User: The target is diamine N-acetyltransferase from Cytophagales.

Target sequence: MSLLLHGTDIALRPATRQDRHPIFEWLAHSDLTPLMLGPPTFPENPAPTWVEFVHDYAASYFDDTAPLQGRCFVIERNGEAIGQINYNAIDPERRATELDIWLAHSRHAGKGYGPDAIQTLCTYLAETFGCRDVYLAPSRRNAGAVRAYAKAGFAETPEAPPWFVPDYPDTVVMVKRLLP

Starting minibinder: MTIEEVREAYEIIIEMPGEEIEEAFEELKKEVEEQKDTYTEEELKEIEFMLRRLLKIVKRYQLEKKR

Co-folded model of the target and the binder:
Amino acid sequence: MSLLLHGTDIALRPATRQDRHPIFEWLAHSDLTPLMLGPPTFPENPAPTWVEFVHDYAASYFDDTAPLQGRCFVIERNGEAIGQINYNAIDPERRATELDIWLAHSRHAGKGYGPDAIQTLCTYLAETFGCRDVYLAPSRRNAGAVRAYAKAGFAETPEAPPWFVPDYPDTVVMVKRLLP
Amino acid sequence: MTIEEVREAYEIIIEMPGEEIEEAFEELKKEVEEQKDTYTEEELKEIEFMLRRLLKIVKRYQLEKKR
């Protein structure tokens, strides 16, 4: 039986090995890539090569062998893959993790699918792993993302987890506190 | 080290088992810093990117070790 997580307008399907390359392409080679990575806006954070991506998203992100080390999900709407969302390694002492999310194409943007996916995954993390806190670390240059995350229940925090490494000189660390 | 050698080292290090990466990262970081003035501005940006990615891996592995 597949583990399908139901949101309001989307579902999260656990990613498989077949999803790994499409998920990379959405990040590195889509119409959204220039808005998320690289020059002119983010010259300090270029899009990853395949080798770099594979290191960030190890094979275990695409099966059930190591769920505490991170896992990718495909965001689906009406059976169509519209993006991906993942959590990373779970800090057992803080009961905390980090999320990453990106859509497959700009036509899916601005329709509430990001916040829906975030809420859906956060519920799963709380119920399945007892996760208490979830972090995001966008650039302040991406005001739209910061505003969207605020609508999804994230708030700025001055304290980053000890495992945090900023991607941007102007990173804002945001946290969503998950309720039991 | 030339930039080509730094790239080569980076590619080797990112494929190492997690427990071996931290030491290799610190060695590469030290080597690059000792010869920082031999790199162009563009090369330094590329080196900074590679080191930042390795540091993220080191921090992630330290977190995984705590389990």

Reply: Every structure and effect on binding described here comes from computation, not experiment.

User: Would the binder mutation I14L strengthen its grip on the target?

Reply: Yes, it strengthens predicted binding. The starting design has no reliable placement, whereas Leu14, in helix 1, rests against target His55 and hydrogen-bonds to it through the backbone. Leucine branches farther from the backbone than isoleucine, which may suit that ring better. This becomes the template, the best design so far, on which the next trial builds.

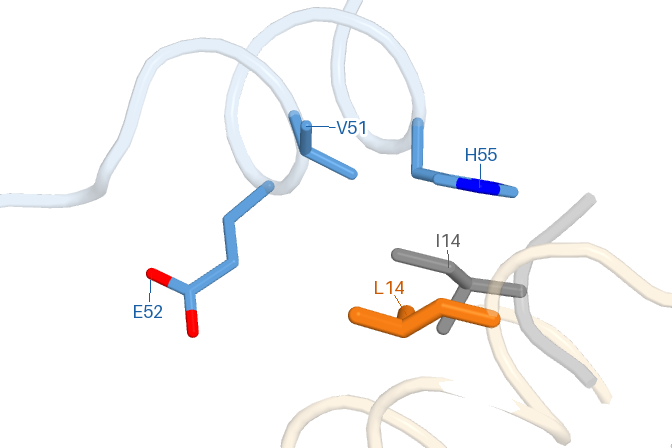
I14L is shown with the old side chain gray, the new one orange, and target Val51, Glu52 and His55 blue. Each close-up shows one of several predicted models, with close polar atoms joined by dashes; the description keeps to bonds found in a majority of the models.

User: Would R67Q disrupt binding?

Reply: No, it enhances modelled binding and joins the template. In the binder's terminal loop, Gln67 keeps arginine's contact with target Leu68 and adds hydrogen bonds to the target backbone at Leu68 and Ile90. These probably anchor the tail, although binder Tyr10 loses its packing against target Glu52.

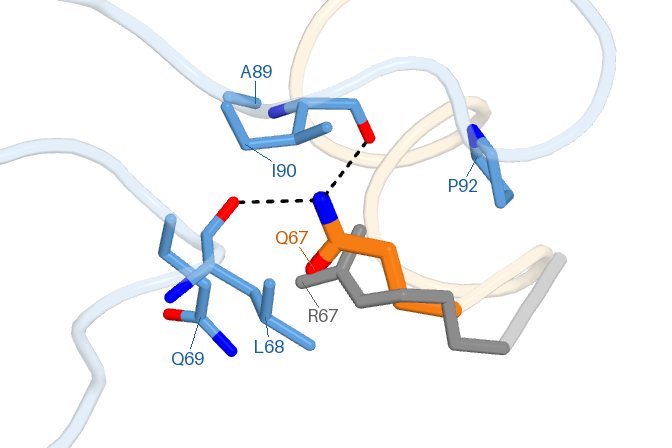
R67Q is shown with target Leu68, Gln69 and Ile90.

User: Should I expect R53F to leave binding intact, or change it?

Reply: Expect a large change for the worse, so the template stands. Binder Arg53, in helix 3, lies against target Glu52, hydrogen-bonds to its backbone and forms a salt bridge with target Asp56. With phenylalanine, no dependable binding position emerges, suggesting that this template needs the positive charge beside that acidic patch.

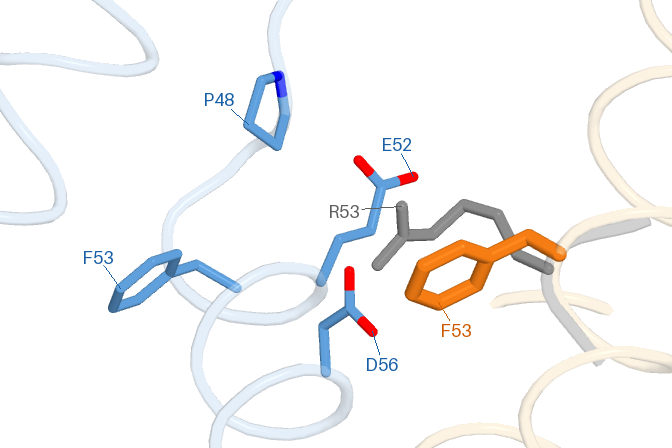
R53F is shown with target Glu52 and Asp56.

User: How should E64S rank against the template?

Reply: About level in predicted binding, and it is not kept. Binder Glu64, in helix 3, leans on target Gln69, which the shorter serine hardly reaches. That packing seems to contribute little.

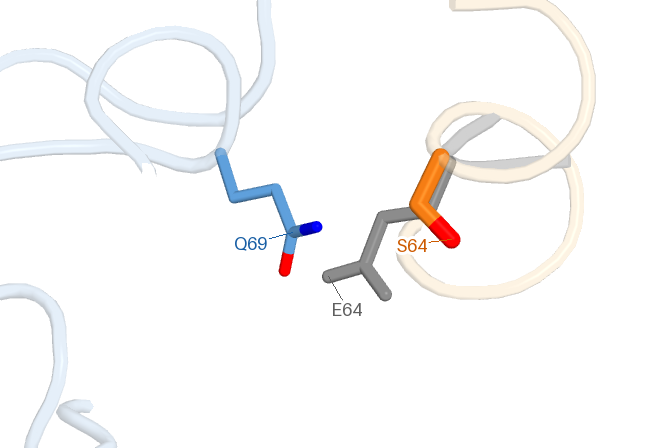
E64S is shown with target Gln69.

User: Tell me if K65Q compromises binding.

Reply: No, computed binding is intact. Neither side chain makes a lasting target contact from this helix 3 position, which probably explains the tolerance. The template retains Lys65.

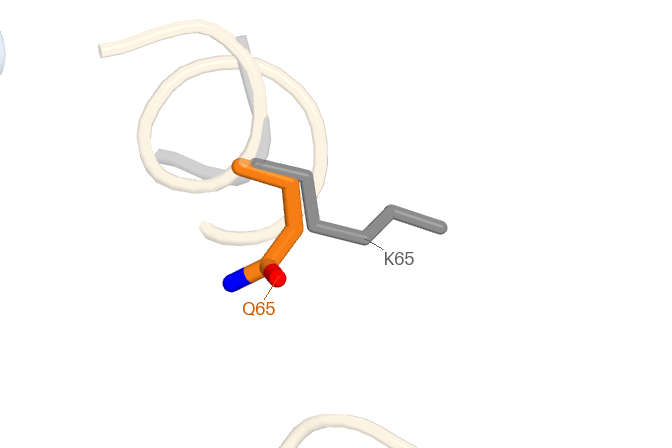
K65Q is shown with no target residue close enough to draw.

User: Is I57L with K59Y worth synthesizing for tighter binding?

Reply: Likely so, as predicted binding improves. In helix 3, Leu57 only grazes target His55, as isoleucine does. Binder Tyr59 keeps lysine's contact with target Trp163 and adds Val165, a hydrophobic surface that plausibly suits a ring. Binder Tyr10 regains target Glu52, and binder Lys66 meets target Pro92, though near the like-charged Arg94. Both mutations enter the template, with their separate contributions unknown.

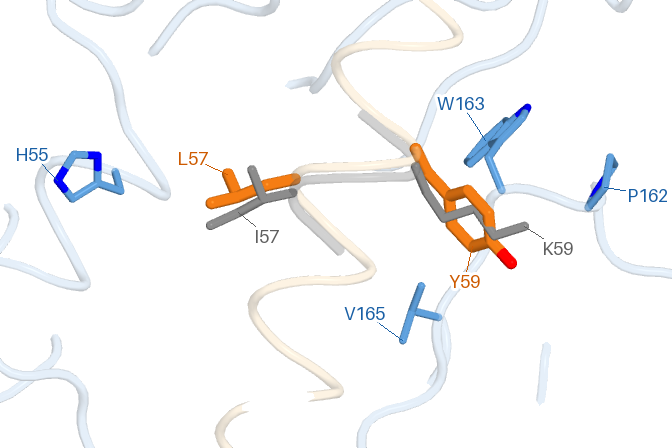
I57L and K59Y are shown with target His55, Trp163 and Val165.

User: Would F49M strengthen the grip?

Reply: No, it weakens the modelled grip and is dropped. In helix 3, Phe49 sits against target Pro46, while methionine meets Asn45 instead. Binder Arg52 loses its hydrogen bond to target Glu44's backbone and its salt bridge with Asp167, and binder Arg53 loses its bond to target Glu52's backbone. The swap may unsettle this whole stretch.

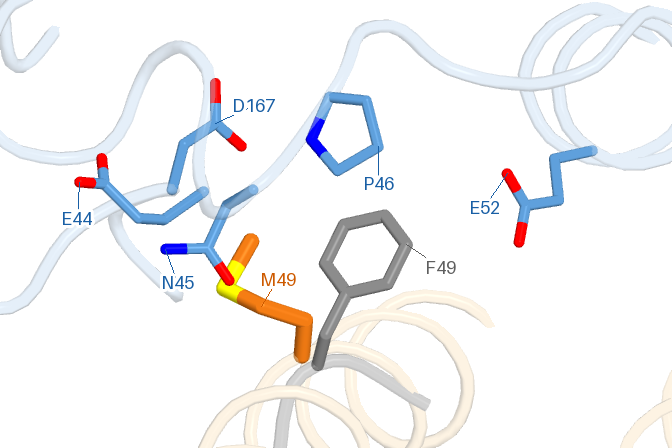
F49M is shown with target Glu44, Asn45, Pro46 and Asp167.

User: Would E15D with K66R disrupt binding?

Reply: Yes, predicted binding suffers, so neither is kept. In helix 1, Asp15 preserves glutamate's hydrogen bond to target His55. In helix 3, Arg66 stays near target Pro92 and Arg94 but loses lysine's packing and salt bridge with Glu93. Binder Arg60 gains packing against target Asp56, while binder Tyr10 loses it against target Glu52. The missing charge pair may matter, but the trial isolates neither mutation.

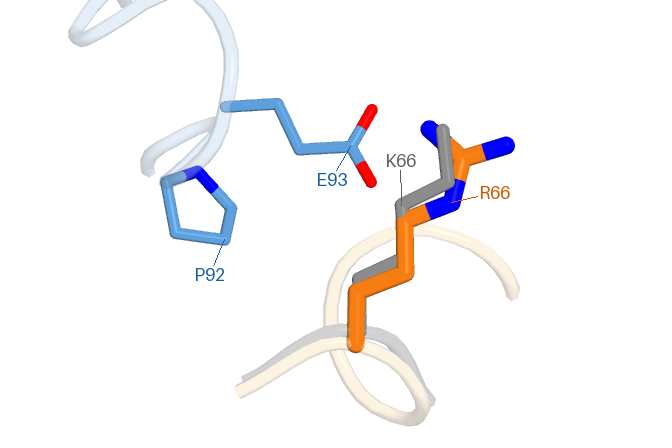
K66R is shown with target Pro92 and Glu93.

User: Should I expect R60M to preserve binding, or change it?

Reply: It is predicted to become far worse, so Arg60 stays. This helix 3 arginine hydrogen-bonds to the backbone of target Asp56, and with methionine the binder cannot be placed reliably. Methionine offers neither a hydrogen-bond donor nor a positive charge, and either loss could be responsible.

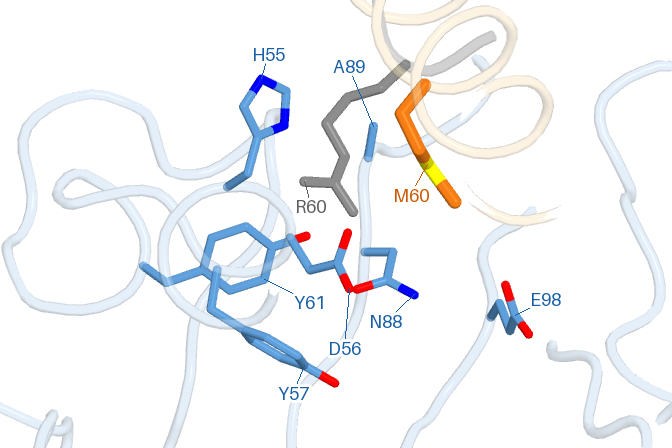
R60M is shown with target His55, Asp56 and Tyr61.

User: Where should R53Y rank against the template?

Reply: Far below it in computed binding, and it is discarded. Binder Arg53 here forms salt bridges with target Glu52 and Asp56, besides its packing and backbone hydrogen bond at Glu52. Tyrosine leaves no trustworthy bound arrangement, so its hydroxyl apparently cannot replace the charge.

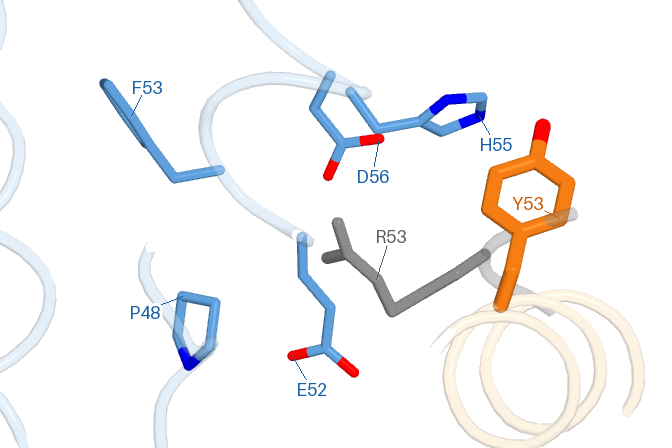
R53Y is shown with target Glu52, His55 and Asp56.

User: Tell me if E15N with R52K compromises binding.

Reply: Yes, modelled binding is compromised, and the template stands. Binder Asn15 only brushes target His55, losing glutamate's hydrogen bond. In helix 3, Lys52 keeps target Val165 and bonds to Asp167's backbone, but lacks arginine's salt bridge and packing with Asp167 and its bond to Glu44's backbone. Binder Tyr10 also loses its packing with target Glu52. Shorter reach at either mutated position could explain the decline.

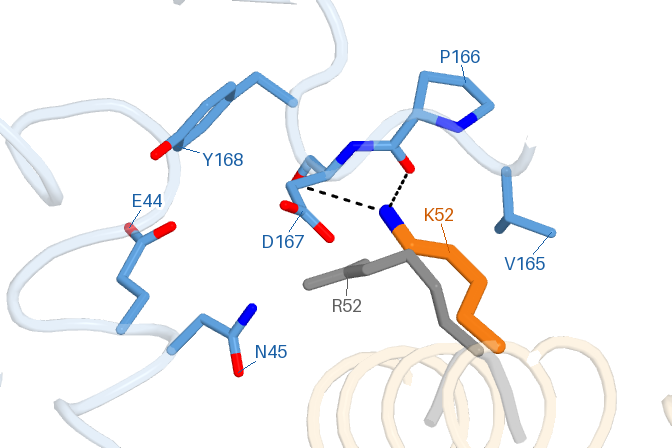
R52K is shown with target Glu44, Val165 and Asp167.

User: Is L14A worth synthesizing for tighter binding?

Reply: No, it is expected to bind far worse, so Leu14 stays. Alanine scarcely reaches target His55, giving up leucine's packing and backbone hydrogen bond. Binder Arg52 also loses contacts with target Glu44 and Asp167, suggesting that leucine's bulk helps seat the whole binder.

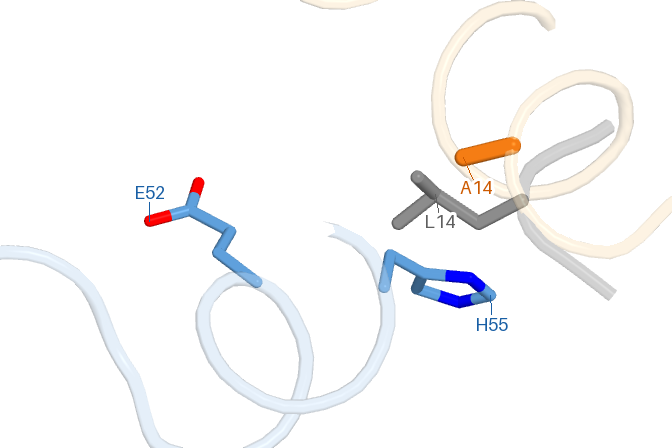
L14A is shown with target Glu52 and His55.

User: Would F49R with R53F strengthen the grip?

Reply: Yes, predicted binding strengthens, and both join the template. Binder Arg49 keeps phenylalanine's contact with target Pro46 and adds a salt bridge to Glu52. Binder Phe53 gives up arginine's polar bonds but lies against target Glu52 and Asp56. Binder Arg60 gains a salt bridge to target Asp56, while binder Arg52 loses its bridge to target Asp167. R53F alone fares far worse in an earlier template, so the ring probably works here because other arginines take over the charge pairing.

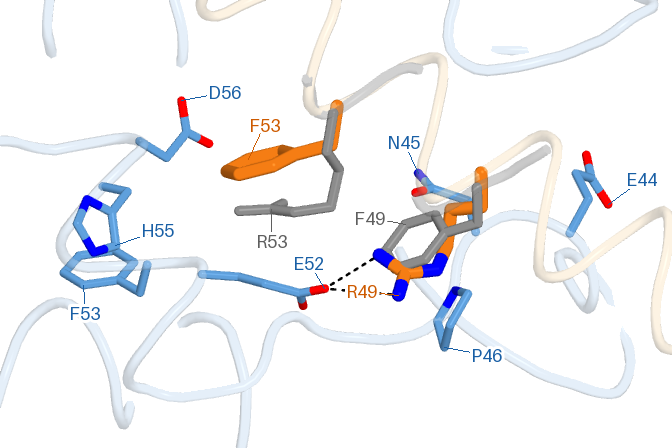
F49R and R53F are shown with target Pro46, Glu52 and Asp56.

User: Would F25Y disrupt binding?

Reply: No, computed binding looks undisturbed. Neither ring at this helix 2 position touches the target consistently, so the added hydroxyl seems to have no partner there. The template keeps Phe25.

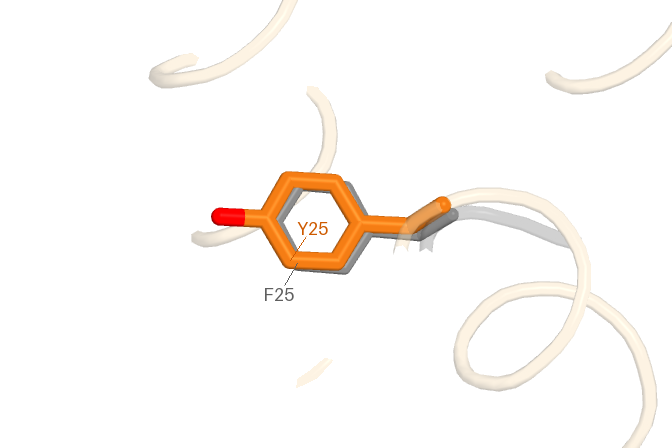
F25Y is shown with no target residue near enough to draw.

User: Should I expect E15Y with F53H to leave binding intact, or change it?

Reply: Expect a change for the worse, so neither carries forward. Binder Tyr15 trades glutamate's hydrogen bond to target His55 for packing against Val51 and His55. Binder His53 still rests on target Glu52 and Asp56 and adds a hydrogen bond to Asp56, but binder Arg60 loses its salt bridge there. Binder Gln67 gains contact with target Pro92. The lost polar bonds may outweigh the gains, though neither mutation can be blamed alone.

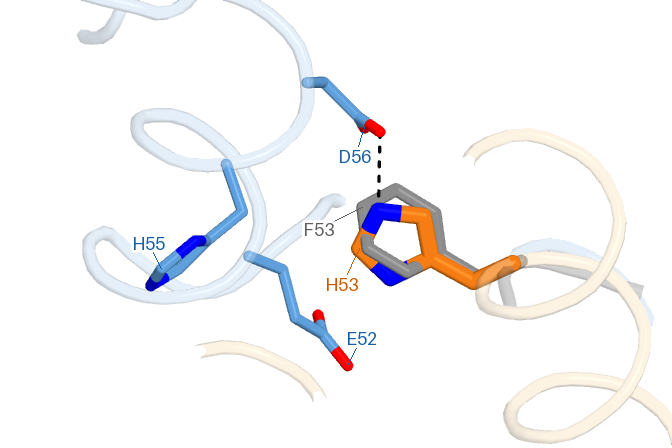
F53H is shown with target Glu52, His55 and Asp56.

User: How should I21W with T38N rank against the template?

Reply: About level in predicted binding, and the template is unchanged. Both positions lie in helix 2 and ordinarily lack stable target contacts. Binder Trp21 just skims target His55 and binder Asn38 gains no partner, so both seem peripheral.

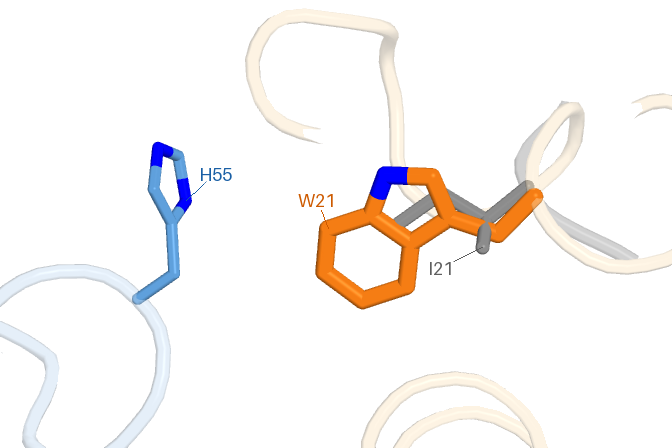
I21W is shown with target His55.

User: Which design is best overall?

Reply: The one carrying I14L, F49R, R53F, I57L, K59Y and R67Q. It is predicted to bind far better than the start, with a confidently modelled interface.

Final sequence: MTIEEVREAYEIILEMPGEEIEEAFEELKKEVEEQKDTYTEEELKEIERMLRFLLKLVYRYQLEKKQ

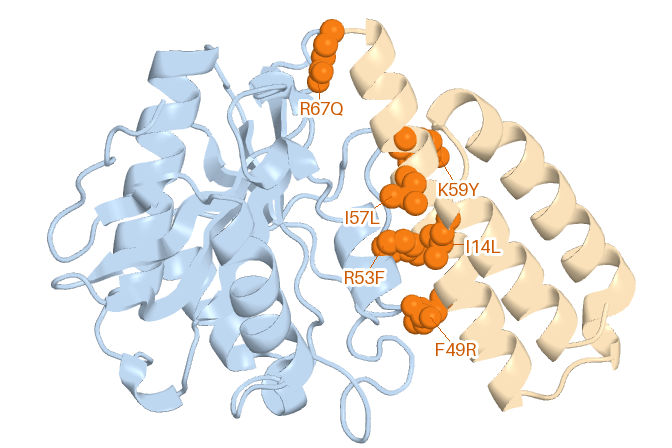
The final complex is shown with the target pale blue, the binder pale orange, and side chains that differ from the start as orange spheres.

User: What does this target want from a binder?

Reply: The predictions favor a helix 3 that brings positive charge to the target's acidic patch: binder Arg49 pairs with target Glu52, and binder Lys56 and Arg60 with target Asp56. With those charges supplied, binder Phe53 can lie across the patch. Binder Arg52 reaches the target backbone at Glu44 and Asp167.

Around target His55, they favor binder Leu14 and Leu57 for packing and Glu15 for hydrogen bonding, with binder Tyr10 bonding to target Glu52 nearby. The target's loops suit hydrophobic side chains: binder Leu55, Tyr59 and Leu63 together cover target Trp163, Val165 and Ala89. At the tail, a glutamine at binder position 67 bonds to the target backbone.

The predictions argue against shrinking binder Leu14 to alanine, placing methionine at 49 or 60, or making 53 aromatic without replacing its charge nearby. Every tested pair that replaces binder Glu15 also fares worse, though the partner mutations may be responsible. The changes tried at binder positions 21, 25, 38, 64 and 65 make little predicted difference.